# Minibinder changes against a Micromonospora peptidoglycan binding-like domain-containing protein

Target sequence: MRFGIALALSASMLFAGTPAVASPISVNALSTCNNWRSYNGADVPSYGTNVSCVLRRGNTGKGVFQLQVTMNVCYDYVLAIQGVYPLTADSQFGPSTEKAFRAVQRAVGVTDDGVYGPTTREAMLHQGSNGTGCKWV

Starting binder sequence: KSVDVKAVLLQTSEKVPVRLKMDKKGNIEVTFLDEDGNPLEELKATPLRVTPPNRGRVQIGFELEYEGETLQFLAKAKAKDLQ

This is the structural model for those sequences.
Amino acid sequence: MRFGIALALSASMLFAGTPAVASPISVNALSTCNNWRSYNGADVPSYGTNVSCVLRRGNTGKGVFQLQVTMNVCYDYVLAIQGVYPLTADSQFGPSTEKAFRAVQRAVGVTDDGVYGPTTREAMLHQGSNGTGCKWV
Amino acid sequence: KSVDVKAVLLQTSEKVPVRLKMDKKGNIEVTFLDEDGNPLEELKATPLRVTPPNRGRVQIGFELEYEGETLQFLAKAKAKDLQ
């Protein structure tokens, strides 16, 4: 009986280390998201009206709050596996928010560098505006 | 009518090949694949969370009971590849 998936599943489950990875530099010139707005039917972290902005460990404010809410709403099961659900939506990008966000990055297949930016924004669902589910933006 | 993608095993972040197929009612069938792309029909996935298509994309969460563990996966696809 041939089980290539069985081999892959059993070999990998015990060693979940993530290597340090240098992020693509495209986000270094972007402003910190200081707000959120409706964008393509979802509530999205923004800098003013611009959704091309970044959030990372140490940031605070409305952009962080909306990222925290989005992860609780659209990725509750991902957060639960990591032991960080529900995430306190306290508008502070602290250690638990970073752990949650890196797990979401891994789940959606992008580099888990802990930085929310345009690449991760396009790869993940966001909370739909007015409670309309989870949507791509 | 179907598409082969890599799903993420959420416990380990390992990528696993699967085939996604949408039936006429919009339900998603998930088939695990071996390394040659052949179906592993004995492995039974349970779809848990299927995001309604929007902006041409869908996200699918599913489970596999395997050796006493519940393994959880996430996959993404373009809606046009399932229709």

None of these binders has been made or tested, and every structure and binding effect described here is a prediction.

## The target's Trp136 and N-terminal segment

The first trial is Asn54His, in a binder loop where the asparagine rests against the target's Lys135 and hydrogen bonds to the backbone of its Trp136. The change is computed to be strongly unfavorable, and the starting sequence remains the working design. The variant has no reliable placement on the target. A rigid imidazole ring may be unable to meet that backbone as an amide does.

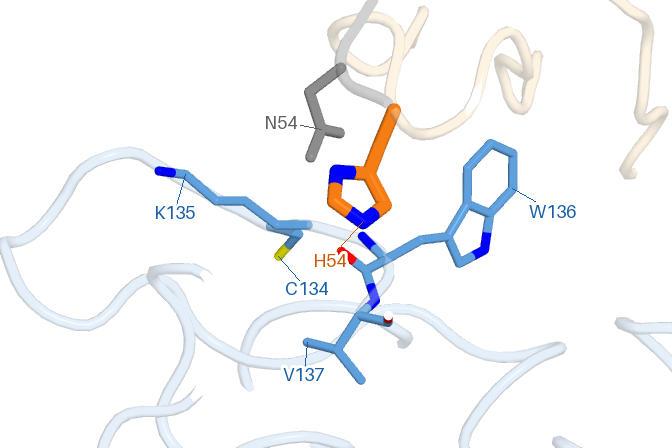
Asn54His beside the target's Lys135 and Trp136, with the old side chain in gray, the new one in orange and target residues in blue. In every panel, a dashed line is a polar contact in that particular model; the discussion ignores those that don't recur across predictions.

Next comes Leu9Tyr + Glu14Ser + Arg49Ile. The binder's Leu9 and Glu14 have no persistent target contact, while its Arg49 forms a salt bridge with the target's Asp76 and lies against Tyr77. The calculation is indifferent to the set, which is not kept. Tyr9 and Ser14 both reach the target's Leu9, the serine bonding to its backbone, and Ile49 retains Tyr77 but gives up the salt bridge. Gains and losses may cancel.

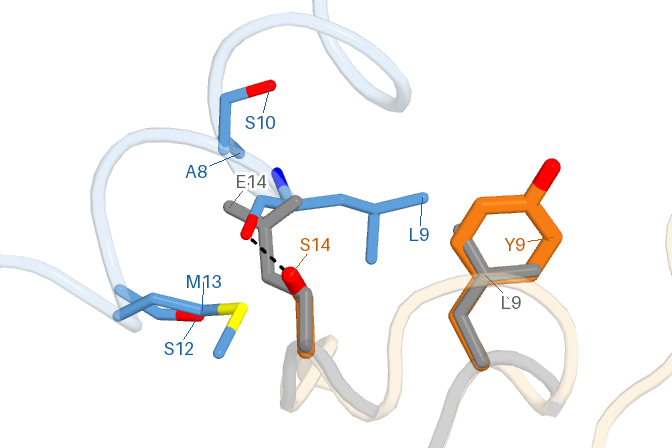
Glu14Ser and Leu9Tyr near the target's Leu9, Ser10 and Met13.

Gln59Leu alters a binder strand residue that hydrogen bonds to the target's Tyr75 and Tyr77 and sits against Tyr75, Leu125 and Trp136. It is heavily disfavored by the calculation. No dependable complex emerges, plausibly because leucine offers the tyrosines no hydrogen-bonding partner, however well it suits their nonpolar surroundings.

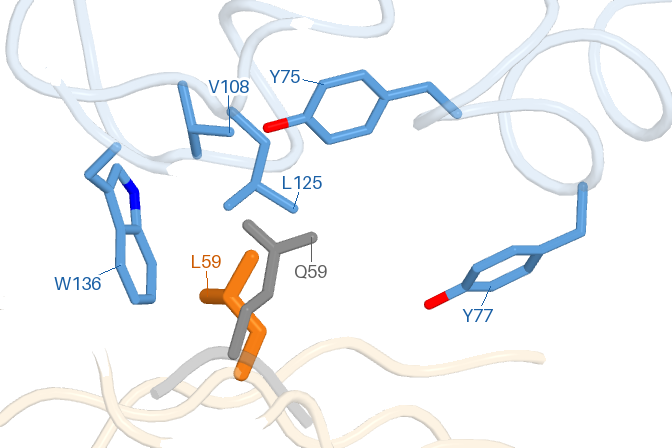
Gln59Leu among the target's Tyr75, Tyr77, Leu125 and Trp136.

Arg55Asn replaces a binder loop residue lying across the target's Trp136 and Val137. This is computed to be very unfavorable, and the binder's position becomes uncertain. Arginine's long stem and flat tip can cover hydrophobic surface that the short, polar asparagine probably cannot.

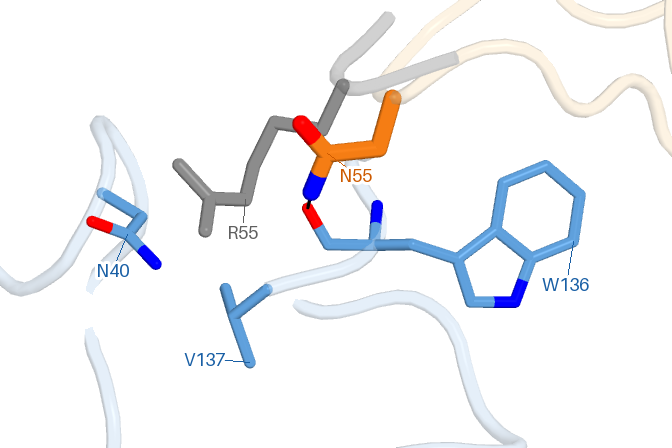
Arg55Asn next to the target's Asn40, Trp136 and Val137.

In Arg57Tyr, the outgoing strand residue hydrogen bonds to the backbone of the target's Glu122, leans on Trp136, and bonds to that tryptophan through its own backbone. The calculation disfavors the change by a wide margin and finds no convincing arrangement. Tyrosine could in principle keep the main-chain bond, so the likelier problem is losing arginine's flexible reach toward Glu122.

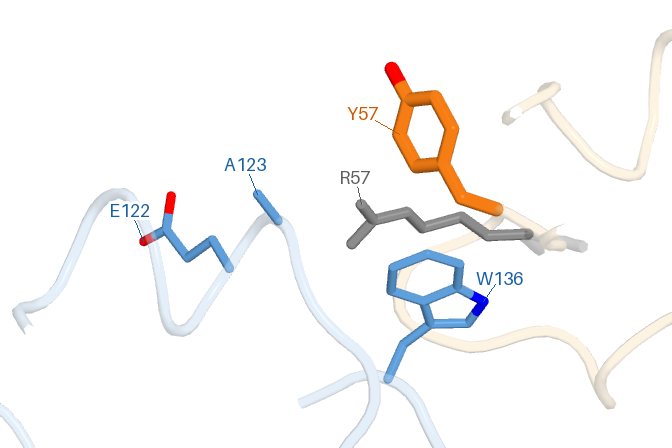
Arg57Tyr, overlaid on the earlier design's pose, with the target's Glu122, Ala123 and Trp136.

Leu43Asn changes a binder loop residue with no lasting hold on the target. It is computed to be favorable and enters the working design. Asn43 only grazes the target's Phe3, but the binder's Phe32 and Leu64 now meet that ring, and its Asn54 settles against Trp136. The benefit may be indirect, arising from a shift in the loop.

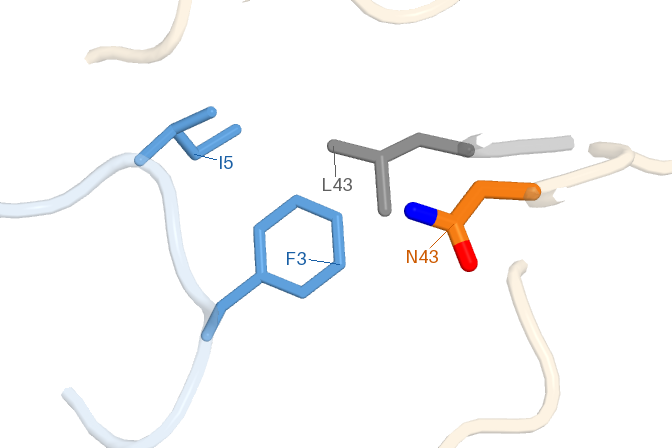
Leu43Asn near the target's Phe3 and Ile5.

## The helical face around the target's Tyr77

Leu74Val shortens a binder strand residue that touches the target's Tyr77 and Ala107. The result is computed to be unfavorable, so leucine stays. Valine reaches only Tyr77. Elsewhere, packing is lost between the binder's Gln11, Ser13 and Asn54 and the target's Ile81, Arg106 and Trp136, respectively. Leucine's length seems to help seat the binder across both helices.

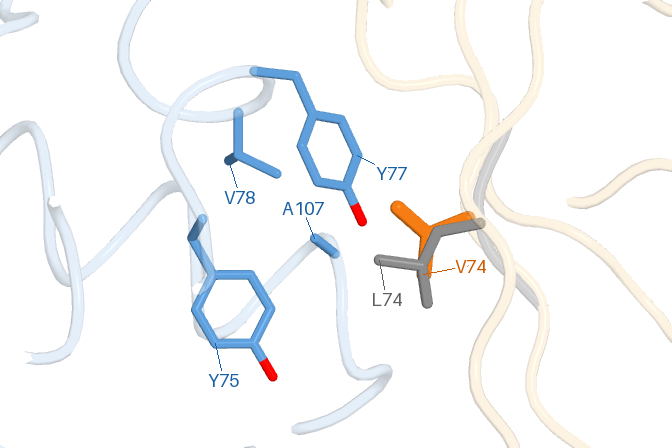
Leu74Val facing the target's Tyr75, Tyr77, Val78 and Ala107.

Gly61Tyr adds a side chain at a binder strand position that has no regular contact with the target. The calculation favors it, and it joins Asn43 in the working design. The new ring lies against the target's Tyr77, likely covering aromatic surface that glycine leaves open. Tyrosine also generally suits a strand better than glycine does.

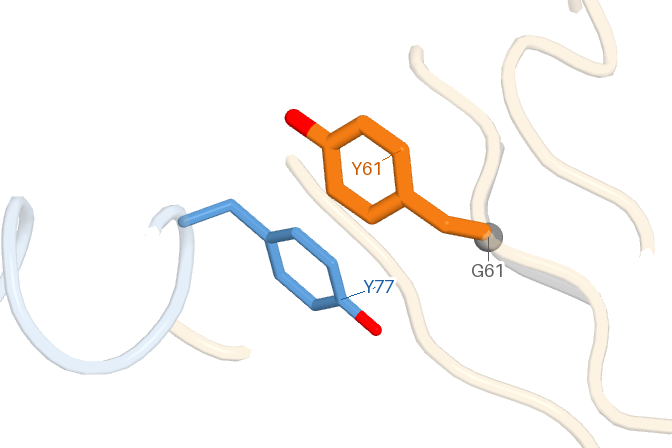
Gly61Tyr alongside the target's Tyr77.

With Leu10Met, the trial moves to a binder loop residue nestled among the target's Tyr77, Val78, Ile81 and Ala107. The change is strongly disfavored by the calculation. Methionine keeps Ile81 and Ala107 but misses Tyr77 and Val78. Although the binder's Leu74 picks up the target's Val108, its Ser13 lets go of Arg106 entirely. This patch appears to need leucine's branched shape as well as its hydrophobicity.

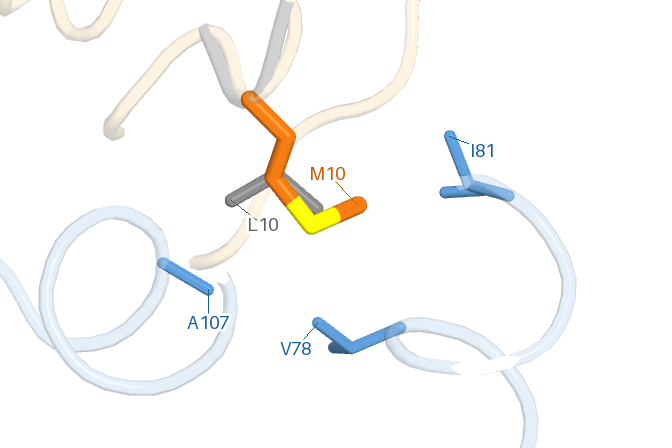
Leu10Met, with the old binder overlaid on the new pose, beside the target's Val78, Ile81 and Ala107.

## Across the target's helices and C-terminal tail

Val8Leu + Arg55Pro + Arg57Glu combines changes to the binder's Val8, which touches the target's Ala107, and to the arginines that contact Trp136, Val137 and Glu122. Together they are computed to be highly unfavorable, leaving no trustworthy model of the complex. Proline constrains the loop, and glutamate brings negative charge toward the target's Glu122. Either could do harm, but their effects cannot be separated from that of Leu8.

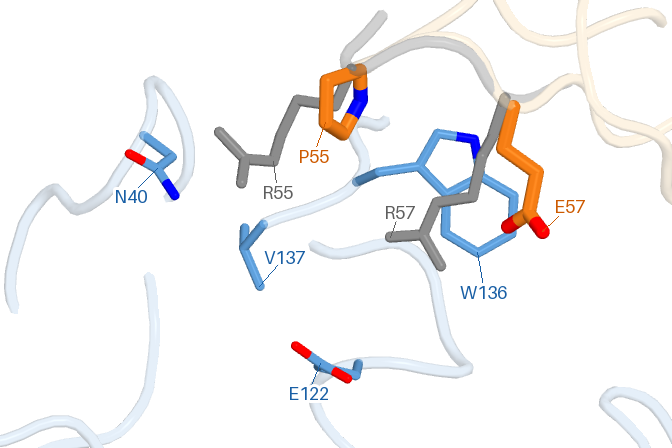
Arg57Glu and Arg55Pro, overlaid on the earlier design's pose, near the target's Glu122, Trp136 and Val137.

The next trial is Asn54Gln + Glu63Val + Gln72His. The binder's Asn54 contacts the target's Lys135 and Trp136, its Glu63 has no stable partner there, and its Gln72 rests on Ile81. This combination is favored by the calculation, and all three changes pass into the working design. Gln54 preserves the packing and the bond to the Trp136 backbone, His72 still meets Ile81, and Val63 stays clear of the target. These essentially unchanged contacts do not explain the gain.

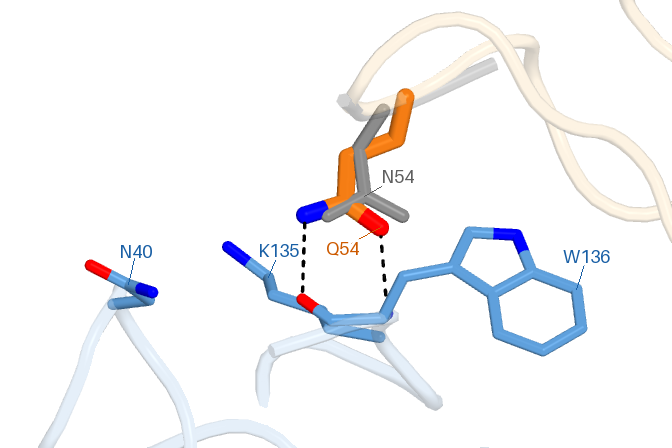
Asn54Gln with the target's Asn40, Lys135 and Trp136.

Leu10Phe + Arg57Glu + Gln59Met replaces the binder leucine in the target's Val78 and Ile81 patch, the arginine bonded to the Glu122 backbone, and the glutamine bonded to Tyr75 and Tyr77. The calculation disfavors the set severely and cannot place the binder with confidence. Phenylalanine may crowd the patch, while neither glutamate nor methionine can donate the old side-chain hydrogen bonds. No single change can be blamed.

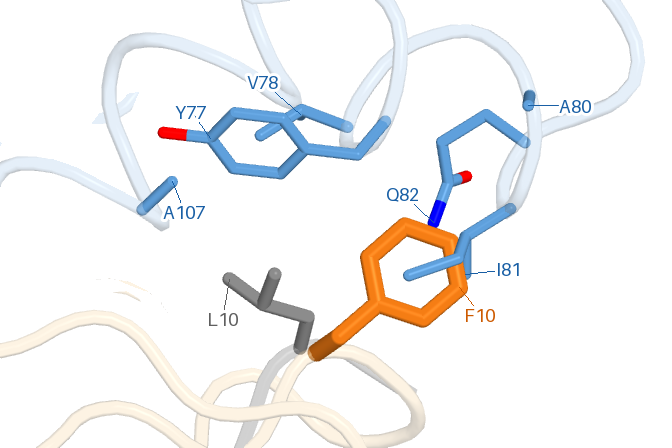
Leu10Phe, overlaid on the earlier design's pose, among the target's Tyr77, Val78, Ile81 and Ala107.

Arg57Glu + Val58Phe + Tyr61Arg runs along one binder strand, where Arg57 engages the target's Glu122 and Trp136, Val58 brushes Trp136, and Tyr61 covers Tyr77. The outcome is computed to be strongly unfavorable, again without a credible binding position. Glu57 is common to several disfavored sets, which makes it suspect. It is not tested alone, however, and the added bulk at 58 or the lost ring at 61 could also matter.

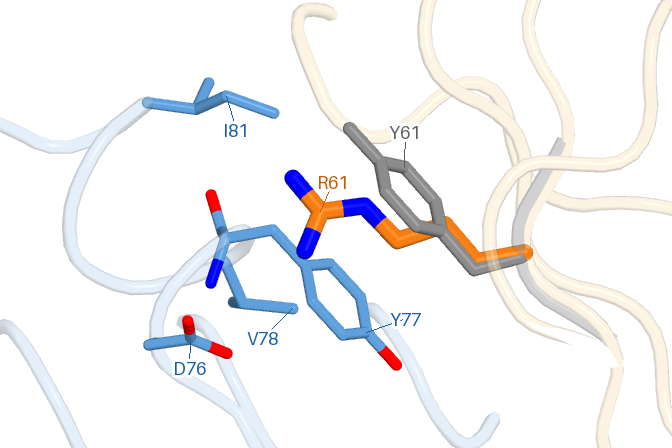
Tyr61Arg, overlaid on the earlier design's pose, near the target's Asp76, Tyr77 and Ile81.

## The target's Lys135, Trp136 and neighboring tyrosines

Gln54Asn restores the binder's original residue where glutamine contacts the target's Lys135 and bonds to the Trp136 backbone. The change is computed to be about neutral, and the working design keeps Gln54. Asparagine makes the same contacts, so either amide seems to serve. The earlier three-change gain therefore probably comes from Val63, His72 or both.

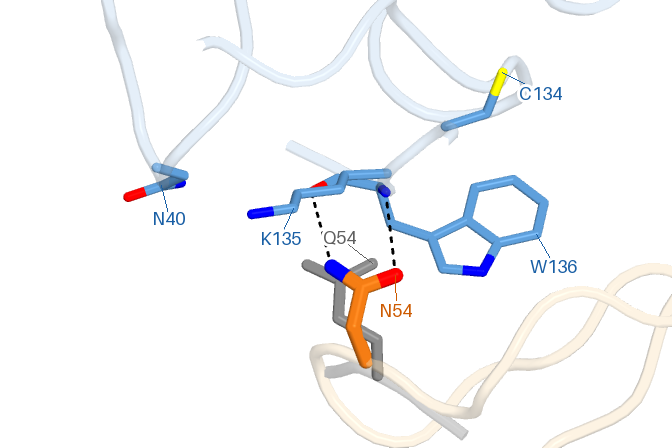
Gln54Asn beside the target's Cys134, Lys135 and Trp136.

Arg49Tyr + Gln59Asn + Leu74Trp changes three binder residues that all contact the target's Tyr77. Arg49 also pairs with Asp76, Gln59 reaches Tyr75, Leu125 and Trp136, and Leu74 touches Ala107. The set is heavily disfavored by the calculation, and the complex is left poorly defined. Tyrosine cannot form the salt bridge, asparagine may fall short of the target's tyrosines, and tryptophan may be too large, though the trial does not distinguish these explanations.

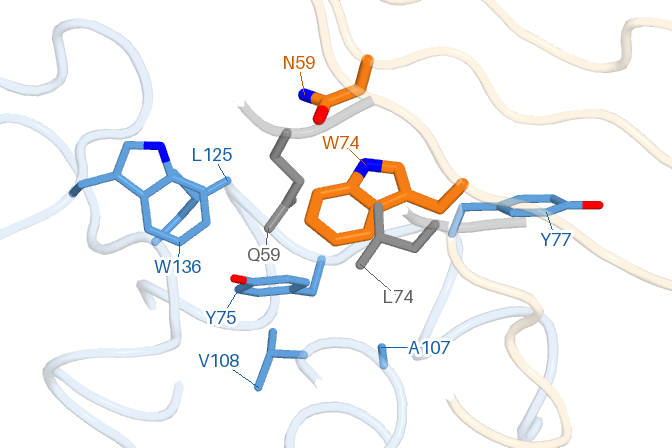
Leu74Trp and Gln59Asn, overlaid on the earlier design's pose, around the target's Tyr75, Tyr77, Ala107 and Trp136.

Gln59Trp puts a large ring where the binder's glutamine hydrogen bonds to the target's Tyr75 and Tyr77. It is computed to be very unfavorable and is not kept. Tryptophan lies against the target's Val108, Leu125 and Trp136 but abandons both tyrosines. The binder's Val8 also loses Ala107, its Leu74 loses Tyr77, and its Arg57 loses the main-chain bond to Trp136. As with leucine here, nonpolar contact apparently cannot replace a well-placed amide.

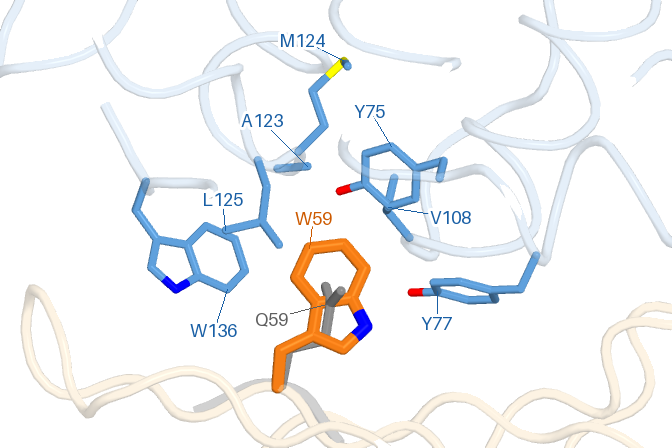
Gln59Trp, with the old binder overlaid on the new pose, among the target's Tyr75, Tyr77, Val108, Leu125 and Trp136.

## The interface as a whole

The best design overall carries Leu43Asn + Asn54Gln + Gly61Tyr + Glu63Val + Gln72His. The calculation favors it greatly over the start and models its interface with confidence.

Final binder sequence: KSVDVKAVLLQTSEKVPVRLKMDKKGNIEVTFLDEDGNPLEENKATPLRVTPPQRGRVQIYFVLEYEGETLHFLAKAKAKDLQ

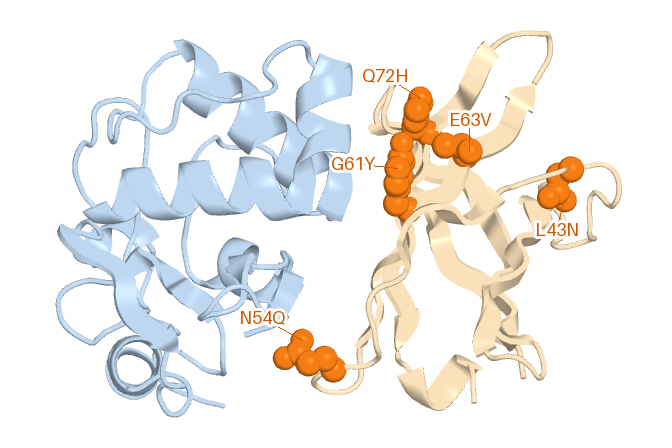
The final complex, with the target in pale blue, the binder in pale orange and side chains that differ from the start as orange spheres.

Around the target's Trp136, the predictions favor a binder with an amide at 54, either asparagine or glutamine, and long arginines at 55 and 57. At 59 they favor glutamine, which hydrogen bonds to the target's Tyr75 and Tyr77. On the helical face they favor leucines at binder positions 10 and 74 and a tyrosine at 61 against the target's Tyr77.

The binder's Ser13 and Lys76 add modelled hydrogen bonds to the target's Arg106 and to the backbone of Val108 and Ala123, respectively, though neither is varied. The Arg49 salt bridge to the target's Asp76 may be dispensable when other contacts are gained. Asn43 is favored despite little direct contact, while Val63 and His72 are supported only as part of a set.

The predictions argue against histidine at binder position 54, asparagine at 55, tyrosine and possibly glutamate at 57, and leucine or tryptophan at 59. They also disfavor methionine at 10 and the shorter valine at 74. Overall, they favor preserving the shapes and hydrogen bonds at the center of the interface and seeking gains at positions that make little contact.